# Exploring a minibinder's interface with an Arachis decarboxylase

The starting design is a 63-residue minibinder that rests two helices against 2-oxo-4-hydroxy-4-carboxy-5-ureidoimidazoline decarboxylase from Arachis.

Target sequence: MQEASPFSSLEHGISFARDLWFNNSSIRAWLGAFSAHRHIGTAISRAPTELISDLCQFGAKYRKKFGFEFVTITDARHSHKIMEEVKARCENNLLVELEFAAREEFYFIERRLTKLWERLSQEEFQEETEDLGEIVPDSLEEELMPSNSSDEVFWTGDKATMRSYDLNKTPDENQIE

Starting binder sequence: SEEKKKKYLKKMLKFYYTLQKELNEYAPDEKDPEYRKRLYEKLKKELPKYIDEMEEEYKKVNQ

Backbone model:
Amino acid sequence: MQEASPFSSLEHGISFARDLWFNNSSIRAWLGAFSAHRHIGTAISRAPTELISDLCQFGAKYRKKFGFEFVTITDARHSHKIMEEVKARCENNLLVELEFAAREEFYFIERRLTKLWERLSQEEFQEETEDLGEIVPDSLEEELMPSNSSDEVFWTGDKATMRSYDLNKTPDENQIE
Amino acid sequence: SEEKKKKYLKKMLKFYYTLQKELNEYAPDEKDPEYRKRLYEKLKKELPKYIDEMEEEYKKVNQ
């Protein structure tokens, strides 16, 4: 395994990520990744009025049965398709659905890697050839910068500080015990 | 807080117990893709540790 790190090609990077995700990631890491998504909530916000109740109902059924967030590669604008997907996937047992969700999640990992690769390749190209002050509208990418924590937020609503001292900050009457 | 933690641990234990039961009931199939075989082996190795940890936490909360 003397391949360069970082990866020598996008295909090599995706292959490495696939192995890491499916073979070397913990169940807790999977559940954490799933919790970063709001696919049902986004679908509800875009749904025609007649679908909202069903999406809420099946979304709640899904969460109650499996204990993690519904993950789909289907675009949130396709509310009917998402509703049919939730209904069908509610029939899976936990093991089957856990595997399904992990496969859906890998699609997003792959997309993030592809975007990173493209950005790094563009920066390398700019350094070599571009000096004309081309507008890299890529200044817009700052809002898109892989706000690194955006997709890796774990369990709680508060982010980064949920480690040890997060408890001091909680305005909760419950004690650190 | 303590009640929320107790509810959380109870839900996670039910999740792990359900997963373990389904994994134990799964009959390997030669037609299964290789990634599924590796996934299920990984889960079999990990689940006992997660269950032990959660059961220990749950006992502490119920003291």
């Amino acid at each position: 395994m003397q391949e360069a790190s970082p990866f020598s090609s996008l295909e090599h990077g995706i292959s490495f990520a696939r192995d890491l995700w499916f073979n070397n990631s913990s169940i807790r890491a999977w559940l954490g990744a799933f919790s970063a998504h709001r696919h049902i909530g986004t679908a509800i916000s875009r749904a025609p009025t007649e679908l909202i109740s069903d999406l809420c109902q099946f979304g709640a059924k899904y969460r109650k049965k499996f204990g993690f967030e519904f993950v789909t590669i289907t675009d949130a604008r396709h509310s009917h398709k998402i509703m049919e997907e939730v209904k069908a996937r509610c029939e899976n047992n936990l093991l089957v659905e856990l595997e399904f969700a992990a496969r859906e999640e890998f699609y997003f990992i792959e997309r993030r890697l592809t975007k990173l690769w493209e950005r790094l390749s563009q920066e390398e190209f700019q350094e070599e050839t571009e000096d004309l002050g081309e507008i890299v509208p890529d200044s817009l990418e700052e809002e898109l910068m892989p706000s690194n924590s955006s997709d890796e937020v774990f369990w709680t609503g508060d982010k980064a500080t949920m480690r040890s001292y997060d408890l001091n900050k909680t305005p909760d009457e419950n004690q650190i015990e | 807080s303590e009640e929320k933690k107790k509810k959380y641990l109870k839900k996670m234990l039910k999740f792990y117990y359900t997963l373990q039961k389904e994994l134990n009931e799964y009959a390997p199939d030669e037609k299964d893709p290789e990634y599924r075989k590796r996934l299920y082996e990984k889960l079999k190795k990990e689940l006992p540790k997660y269950i032990d940890e959660m059961e220990e936490e749950y006992k502490k909360v119920n003291q």

On the binder's first helix, Phe15, Thr18, Leu19, Glu22 and Leu23 cover a hydrophobic patch around target Leu94 and Leu95. The second helix runs past target Trp30 and Ile27, with salt bridges from binder Arg36 to target Glu99 and from binder Glu53 to target Arg28.

All structures and outcomes here are computed, and none has been confirmed by experiment. Each trial makes replacements in the reference, meaning the best binder so far.

## Trial 1: p.Tyr35Ala

Q: Binder Tyr35, on helix 2, hydrogen-bonds to target Glu99 and leans on target Arg103. Should I worry about p.Tyr35Ala?

A: No, binding is predicted to improve, and the replacement is kept. Ala35 only grazes those residues. The binder shifts, bringing its Leu39 against target Leu95 and its Lys42 against target Ile27 and Trp30, while its Tyr40 loses contacts. Removing the ring may let the helix settle more comfortably.

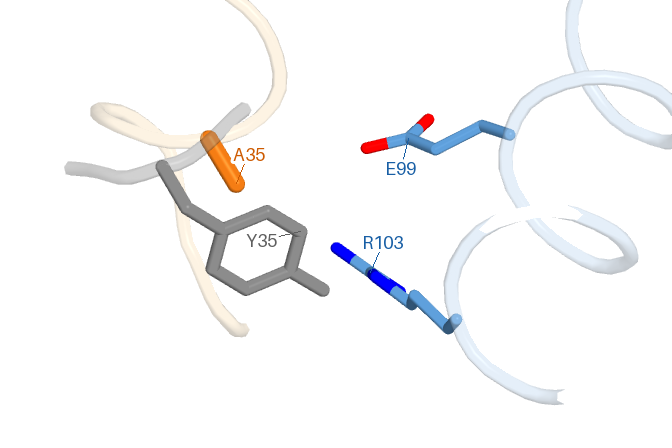
p.Tyr35Ala beside target Glu99 and Arg103, with the old side chain gray, the new one orange and target residues blue. Throughout, dashed lines are the polar contacts of just the one model drawn; only those that persist from model to model count as bonds in the text.

## Trial 2: p.Tyr16Gln

Q: Binder Tyr16, on helix 1, just brushes target Arg28. Is p.Tyr16Gln a gain-of-affinity replacement?

A: No, predicted affinity falls sharply, and the binder cannot be placed reliably. So faint a contact does not explain the loss, though the ring might support the binder's own fold.

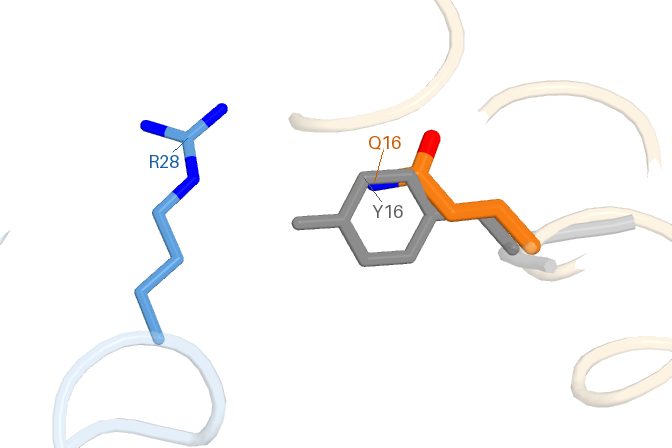
p.Tyr16Gln overlaid on the reference pose, near target Arg28.

## Trial 3: p.Met12Gln + p.Leu23Ala + p.Lys42Leu + p.Glu53Leu

Q: Binder Met12 has no lasting target contact, binder Leu23 grazes target Leu95, and binder Glu53 pairs with target Arg28. Binder Lys42 hydrogen-bonds to the backbone of target Phe22 and Ser25 and touches target Ile27 and Trp30. What does replacing all four do to the complex?

A: It is predicted to weaken greatly, with no dependable pose. Lost polar bonds or poorer hydrophobic packing could each contribute.

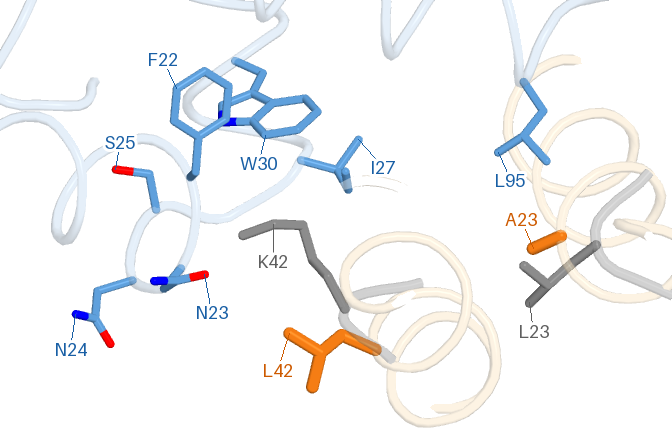
p.Lys42Leu + p.Leu23Ala overlaid on the reference pose, with target Phe22, Ser25, Ile27, Trp30 and Leu95.

## Trial 4: p.Leu39Phe

Q: Binder Leu39, on helix 2, sits against target Trp30, Leu95 and Glu99. Should I worry that p.Leu39Phe will hurt binding?

A: No, predicted binding improves greatly, and this becomes the reference. Phe39 keeps those partners and adds target Leu98. The pose shifts, returning binder Tyr40 to target Leu95 but bringing binder Arg36 near the similarly charged target Arg103. The larger ring probably fills this hydrophobic site more completely.

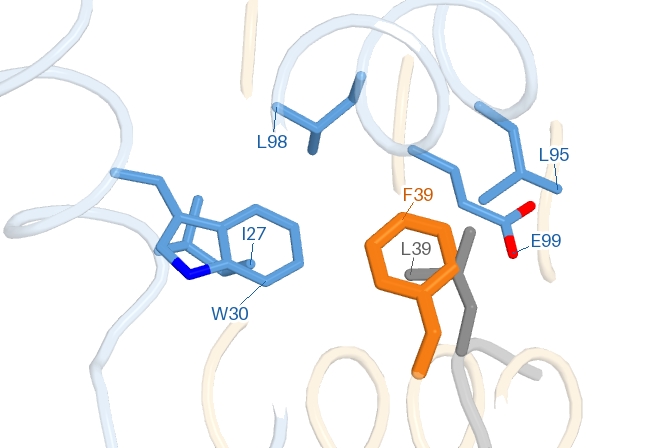
p.Leu39Phe among target Ile27, Trp30, Leu95, Leu98 and Glu99.

## Trial 5: p.Thr18Ser + p.Glu46Arg + p.Tyr50Glu + p.Glu53Leu

Q: Binder Thr18 touches target Leu94, while binder Glu46 touches target Ser26 and hydrogen-bonds to the backbone of target Ile27. Binder Tyr50 and Glu53 both engage target Arg28. Does this set raise affinity?

A: No, modelled affinity drops steeply. In a shifted pose, binder Arg46 and Glu50 bond to the target backbone at Ser25 and Ile27, respectively. However, the salt bridge to target Arg28 disappears and helix 1 loosens around target Leu94. These losses may outweigh the gains.

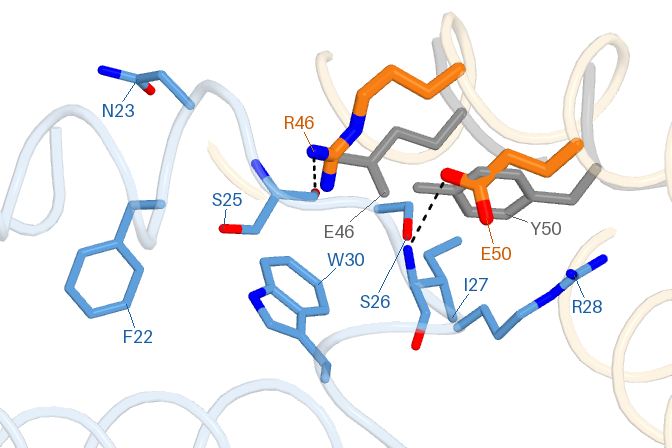
p.Glu46Arg + p.Tyr50Glu beside target Ser25, Ser26, Ile27 and Arg28.

## Trial 6: p.Lys10Arg + p.Leu47Val + p.Tyr50Asp + p.Met54Phe

Q: Binder Lys10 and Leu47 make no stable target contact. Binder Tyr50 rests on target Arg28, which binder Met54 only skims. How do these replacements affect the strength of the complex?

A: They are predicted to strengthen it, and all four carry forward. Binder Phe54 now lies against target Arg28, while the binder's Val47 and Asp50 touch the target lightly and its Arg10 stays clear. Binder Phe15 and Tyr16 gain contact with target Ile27, though some hydrogen bonds elsewhere go. An aromatic ring suits arginine's flat, charged group, but no single replacement can take the credit.

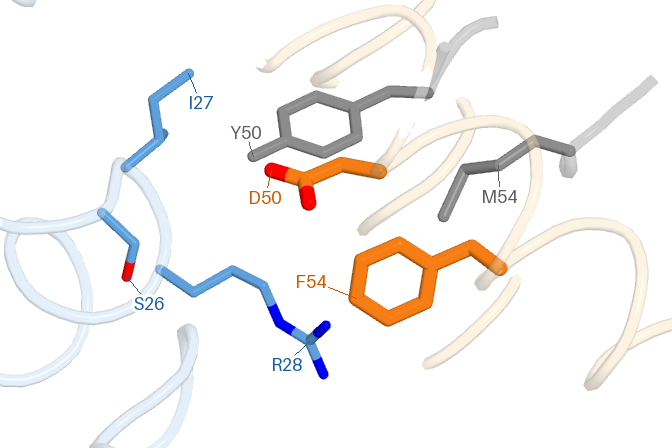
p.Tyr50Asp + p.Met54Phe near target Ser26, Ile27 and Arg28.

## Trial 7: p.Tyr8Asp

Q: Binder Tyr8, early in helix 1, has no consistent target contact. Is p.Tyr8Asp cause for concern?

A: Yes, predicted binding is far worse and the placement becomes uncertain. Interface contacts offer no explanation. Aspartate is a poor helix former, so it may unsettle the binder itself.

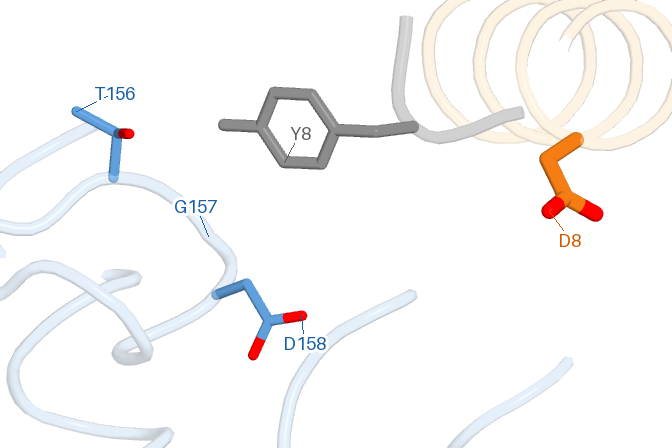
p.Tyr8Asp overlaid on the reference pose, with target Thr156, Gly157 and Asp158.

## Trial 8: p.Glu46Trp

Q: Binder Glu46, on helix 2, rests against target Ile27 and hydrogen-bonds to its backbone. Does p.Glu46Trp increase affinity?

A: No, computed affinity falls heavily, and no reliable pose emerges. Target Ile27 lies where a loop becomes a helix, a place where backbone NH groups often need a partner. Glutamate can accept such a hydrogen bond, and tryptophan's inability to do so probably matters.

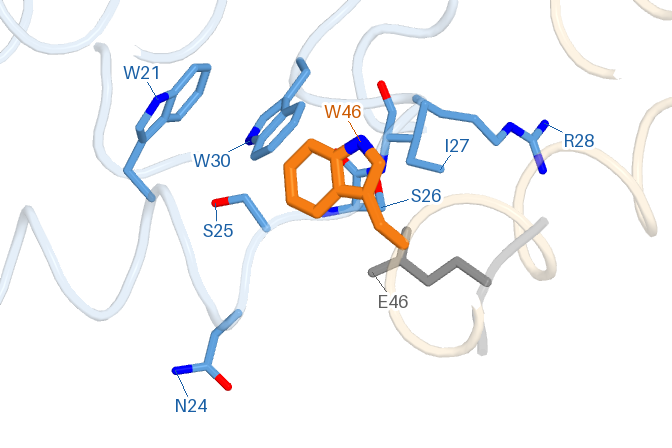
p.Glu46Trp overlaid on the reference pose, near target Ser25, Ser26, Ile27 and Trp30.

## Trial 9: p.Phe39Lys

Q: Binder Phe39 nestles among target Trp30, Leu95, Leu98 and Glu99. What does p.Phe39Lys do to the strength of the complex?

A: It weakens it in the prediction. Of those partners, Lys39 retains only target Trp30. The pose shifts and binder Tyr40 bonds to target Glu99, apparently without making up the difference. A flexible, charged side chain seems a poor match for this largely hydrophobic site.

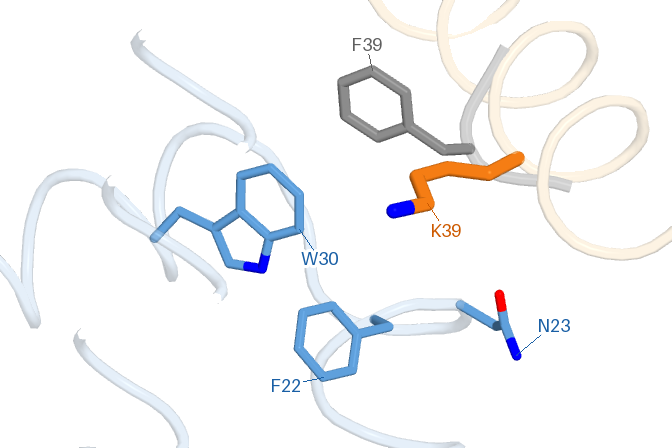
p.Phe39Lys near target Phe22, Asn23 and Trp30, with the reference binder overlaid on the new pose.

## Trial 10: p.Glu46Tyr

Q: Binder Glu46 holds the backbone of target Ile27. Should I be uneasy about p.Glu46Tyr?

A: Yes, binding is expected to be much worse, and the pose is unresolved. Tyrosine can form hydrogen bonds, but its neutral hydroxyl on a bulky ring probably cannot stand in for the carboxylate.

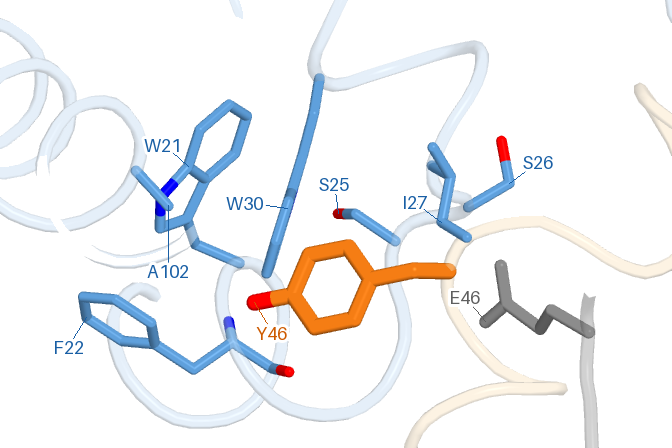
p.Glu46Tyr overlaid on the reference pose, beside target Ser25, Ser26, Ile27 and Trp30.

## Trial 11: p.Phe15Leu + p.Thr18Tyr + p.Tyr40Val + p.Asp50Met

Q: Binder Phe15 contacts target Ile27, Leu31, Phe68, Leu94 and Leu98. Binder Thr18 meets target Leu94, binder Tyr40 meets target Leu95, and binder Asp50 skims target Ile27 and Arg28. Does this combination gain affinity?

A: No, the predicted loss is large, with no trustworthy placement. Resizing several side chains may spoil the hydrophobic fit, though this trial cannot separate their effects.

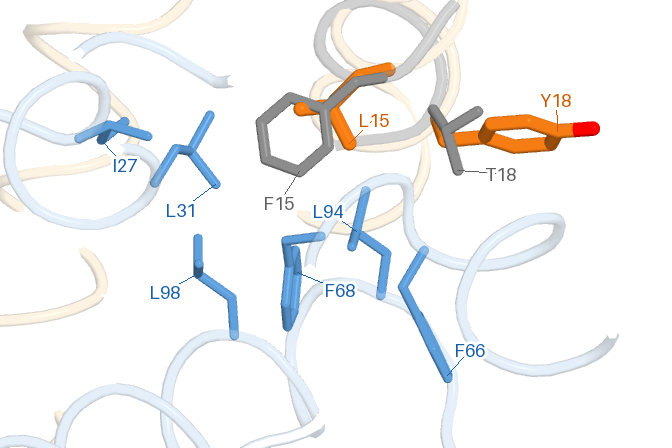
p.Phe15Leu + p.Thr18Tyr overlaid on the reference pose, among target Leu31, Phe68, Leu94 and Leu98.

## Trial 12: p.Thr18Ile + p.Leu23Tyr + p.Tyr26Ile + p.Glu46Asp

Q: Binder Thr18 touches target Leu94. Binder Leu23 rests on target Leu95, which Tyr26 in the binder's loop grazes, and binder Glu46 bonds to target Ile27. What do these replacements do to the complex?

A: They greatly weaken it in the model, and the pose shifts. Binder Ile18 still meets target Leu94, but the binder's Tyr23, Ile26 and Asp46 make only glancing contacts. Aspartate keeps the charge yet loses the backbone hydrogen bond, perhaps because it is shorter. The other replacements may also contribute.

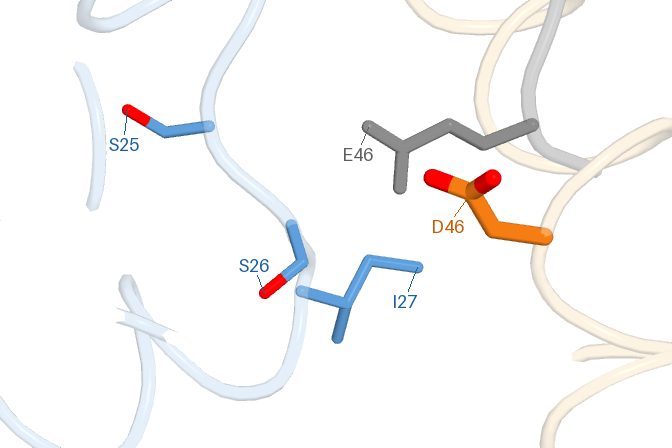
p.Glu46Asp beside target Ser25, Ser26 and Ile27.

## Trial 13: p.Met12Asn + p.Tyr16Leu + p.Asp50Phe + p.Glu55Leu

Q: Binder Met12 brushes target Leu31, binder Tyr16 leans on target Ile27, and binder Asp50 skims target Ile27 and Arg28. Binder Glu55 has no regular target partner. Should this set worry me?

A: Yes, predicted binding is far poorer, without a clear pose. This is the second setback involving binder Tyr16, which suggests its ring is useful, although the accompanying replacements blur the evidence.

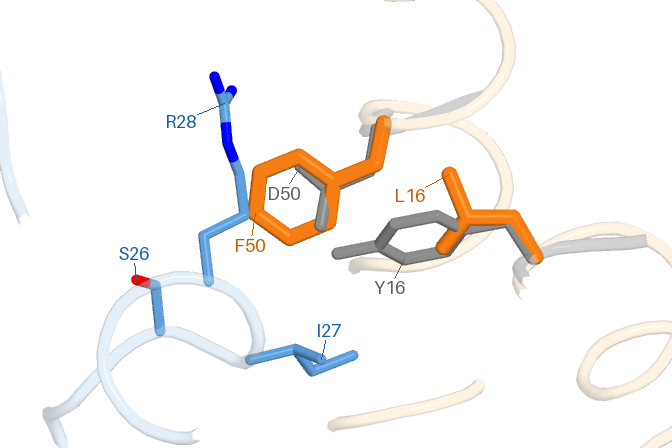
p.Asp50Phe + p.Tyr16Leu overlaid on the reference pose, near target Ser26, Ile27 and Arg28.

## Trial 14: p.Glu22Arg

Q: Binder Glu22, on helix 1, contacts target Asn93, Leu94 and Leu95 and hydrogen-bonds to the backbone of both leucines. Is p.Glu22Arg a gain-of-affinity replacement?

A: No, predicted affinity is about the same, so the reference stays. The pose shifts, and Arg22 keeps only the contact with target Asn93. The contacts do not explain why losing these hydrogen bonds costs so little.

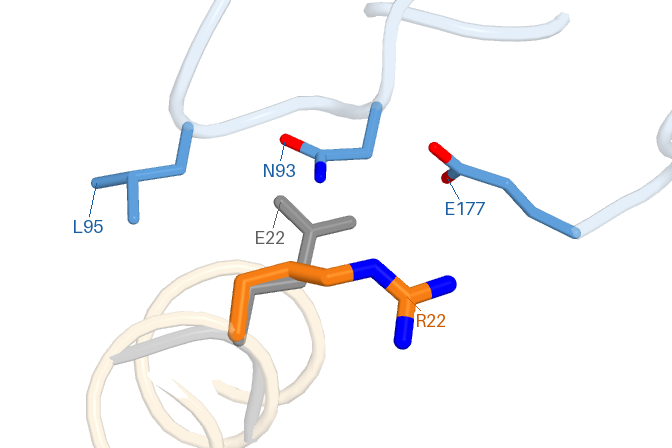
p.Glu22Arg near target Asn93, Leu95 and Glu177, with the reference binder overlaid on the new pose.

## Trial 15: p.Phe15Leu

Q: Binder Phe15 reaches from helix 1 to target Ile27, Leu31, Phe68, Leu94 and Leu98. What does p.Phe15Leu alone do to the strength of the complex?

A: It is predicted to weaken it severely, leaving the binder's position in doubt. Leucine is hydrophobic too, but probably too small to span this cluster. This replacement could have been enough to cause the loss in trial 11.

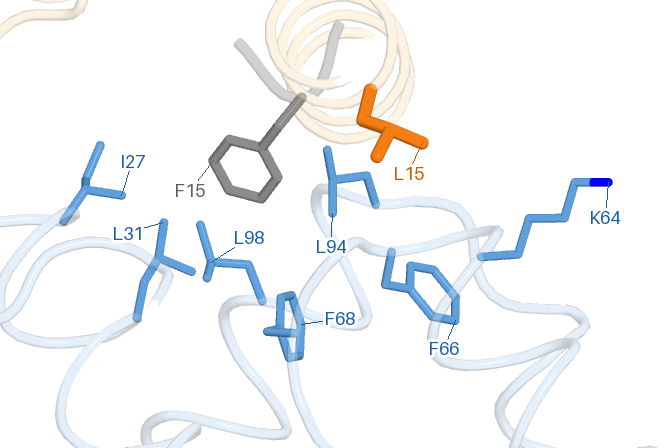
p.Phe15Leu overlaid on the reference pose, among target Ile27, Leu31, Phe68, Leu94 and Leu98.

## Trial 16: p.Glu46Met

Q: Binder Glu46 touches target Ile27 and bonds to its backbone. Should I worry about p.Glu46Met?

A: Yes, modelled binding is much worse. The binder adopts a different pose, in which Met46 has no lasting target contact. Methionine offers similar reach, so the missing carboxylate is the likely problem.

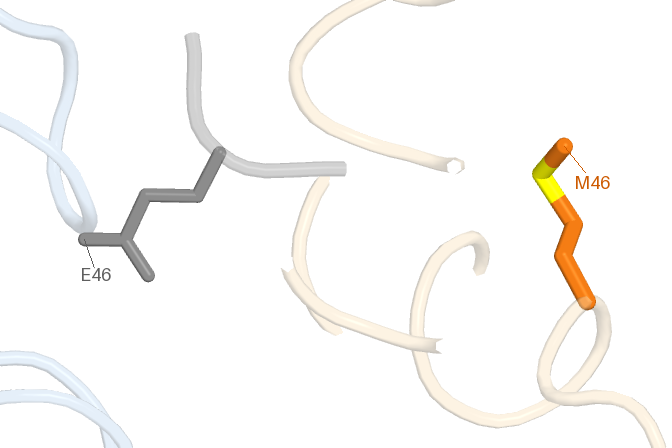
p.Glu46Met with the reference binder overlaid on the new pose and no target residue close enough to draw.

## Trial 17: p.Glu46Leu

Q: Binder Glu46 meets target Ile27 through both packing and a hydrogen bond. Does p.Glu46Leu improve affinity?

A: No, expected affinity plunges, and no convincing pose appears. Leucine suits helices and hydrophobic neighbours, but its side chain cannot accept the hydrogen bond this spot seems to require.

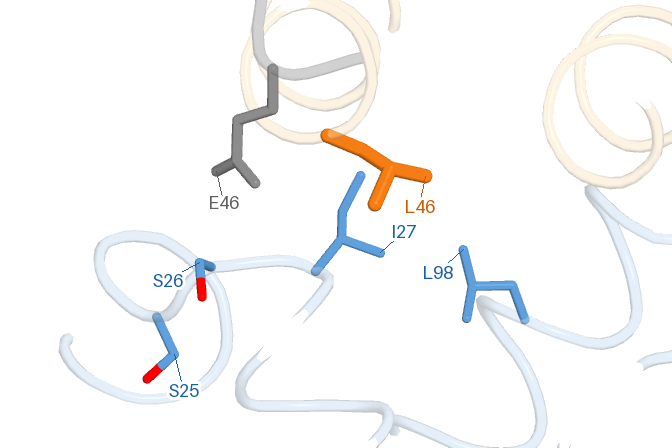
p.Glu46Leu overlaid on the reference pose, with target Ser25, Ser26, Ile27 and Leu98.

## Trial 18: p.Tyr16Met + p.Phe39Gln + p.Glu46Asn + p.Asp50Leu

Q: Binder Tyr16 and Glu46 engage target Ile27, which binder Asp50 grazes. Binder Phe39 sits among target Trp30, Leu95, Leu98 and Glu99. How does replacing all four affect the complex?

A: It is predicted to be far weaker, with no settled arrangement. Positions 16, 39 and 46 of the binder are each sensitive in single trials, so several losses may be adding up.

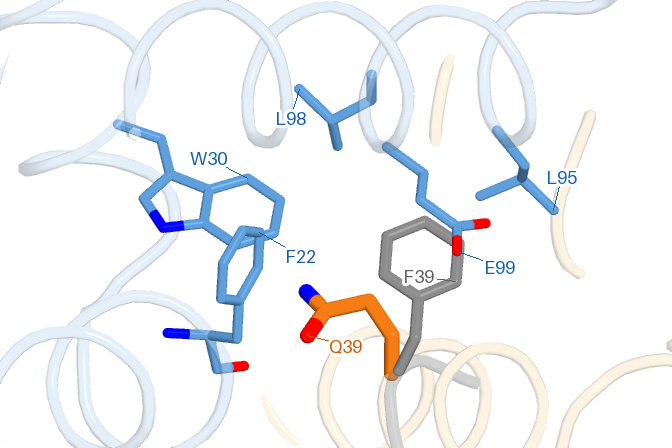
p.Phe39Gln with target Phe22, Trp30, Leu95, Leu98 and Glu99.

## The final design

The best design comes from trial 6 and carries p.Lys10Arg + p.Tyr35Ala + p.Leu39Phe + p.Leu47Val + p.Tyr50Asp + p.Met54Phe. Its interface is modelled with confidence, and its predicted binding is far better than the starting design's.

Final binder sequence: SEEKKKKYLRKMLKFYYTLQKELNEYAPDEKDPEARKRFYEKLKKEVPKDIDEFEEEYKKVNQ

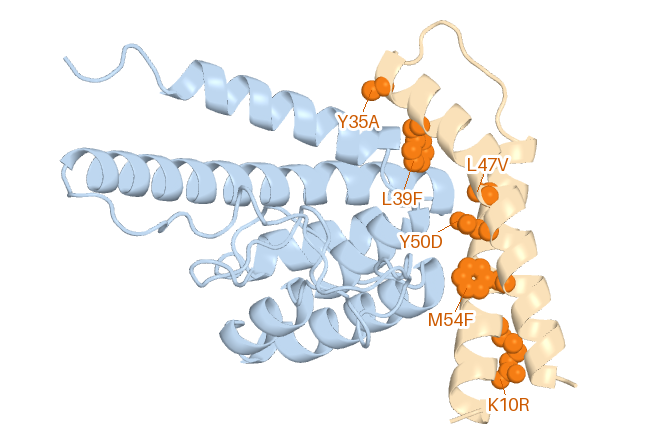
The whole final complex, with the target pale blue, the binder pale orange and side chains that differ from the start as orange spheres.

## What this target wants from a binder

The predictions favor large hydrophobic rings at binder positions 15 and 39. Phenylalanine beats leucine at both, reaching the cluster around target Leu31 and Phe68 from one and the site between target Trp30 and Leu98 from the other. Binder Thr18, Leu19, Leu23, Tyr40 and Leu43 supply the surrounding packing.

They also favor glutamate at binder position 46, facing the backbone of target Ile27. Aromatic and aliphatic substitutes fare badly there, while arginine, aspartate and asparagine appear only in losing combinations. Backbone hydrogen bonds are not all equally valuable, since binder Glu22 can become arginine with little predicted effect.

Alanine is preferred to tyrosine at binder position 35. Binder Glu53 and Phe54 make a plausible pair against target Arg28, although neither is tested alone. The predictions argue against lysine at binder position 39, and against swapping binder Tyr8 or Tyr16 for smaller polar residues, however little they seem to touch the target.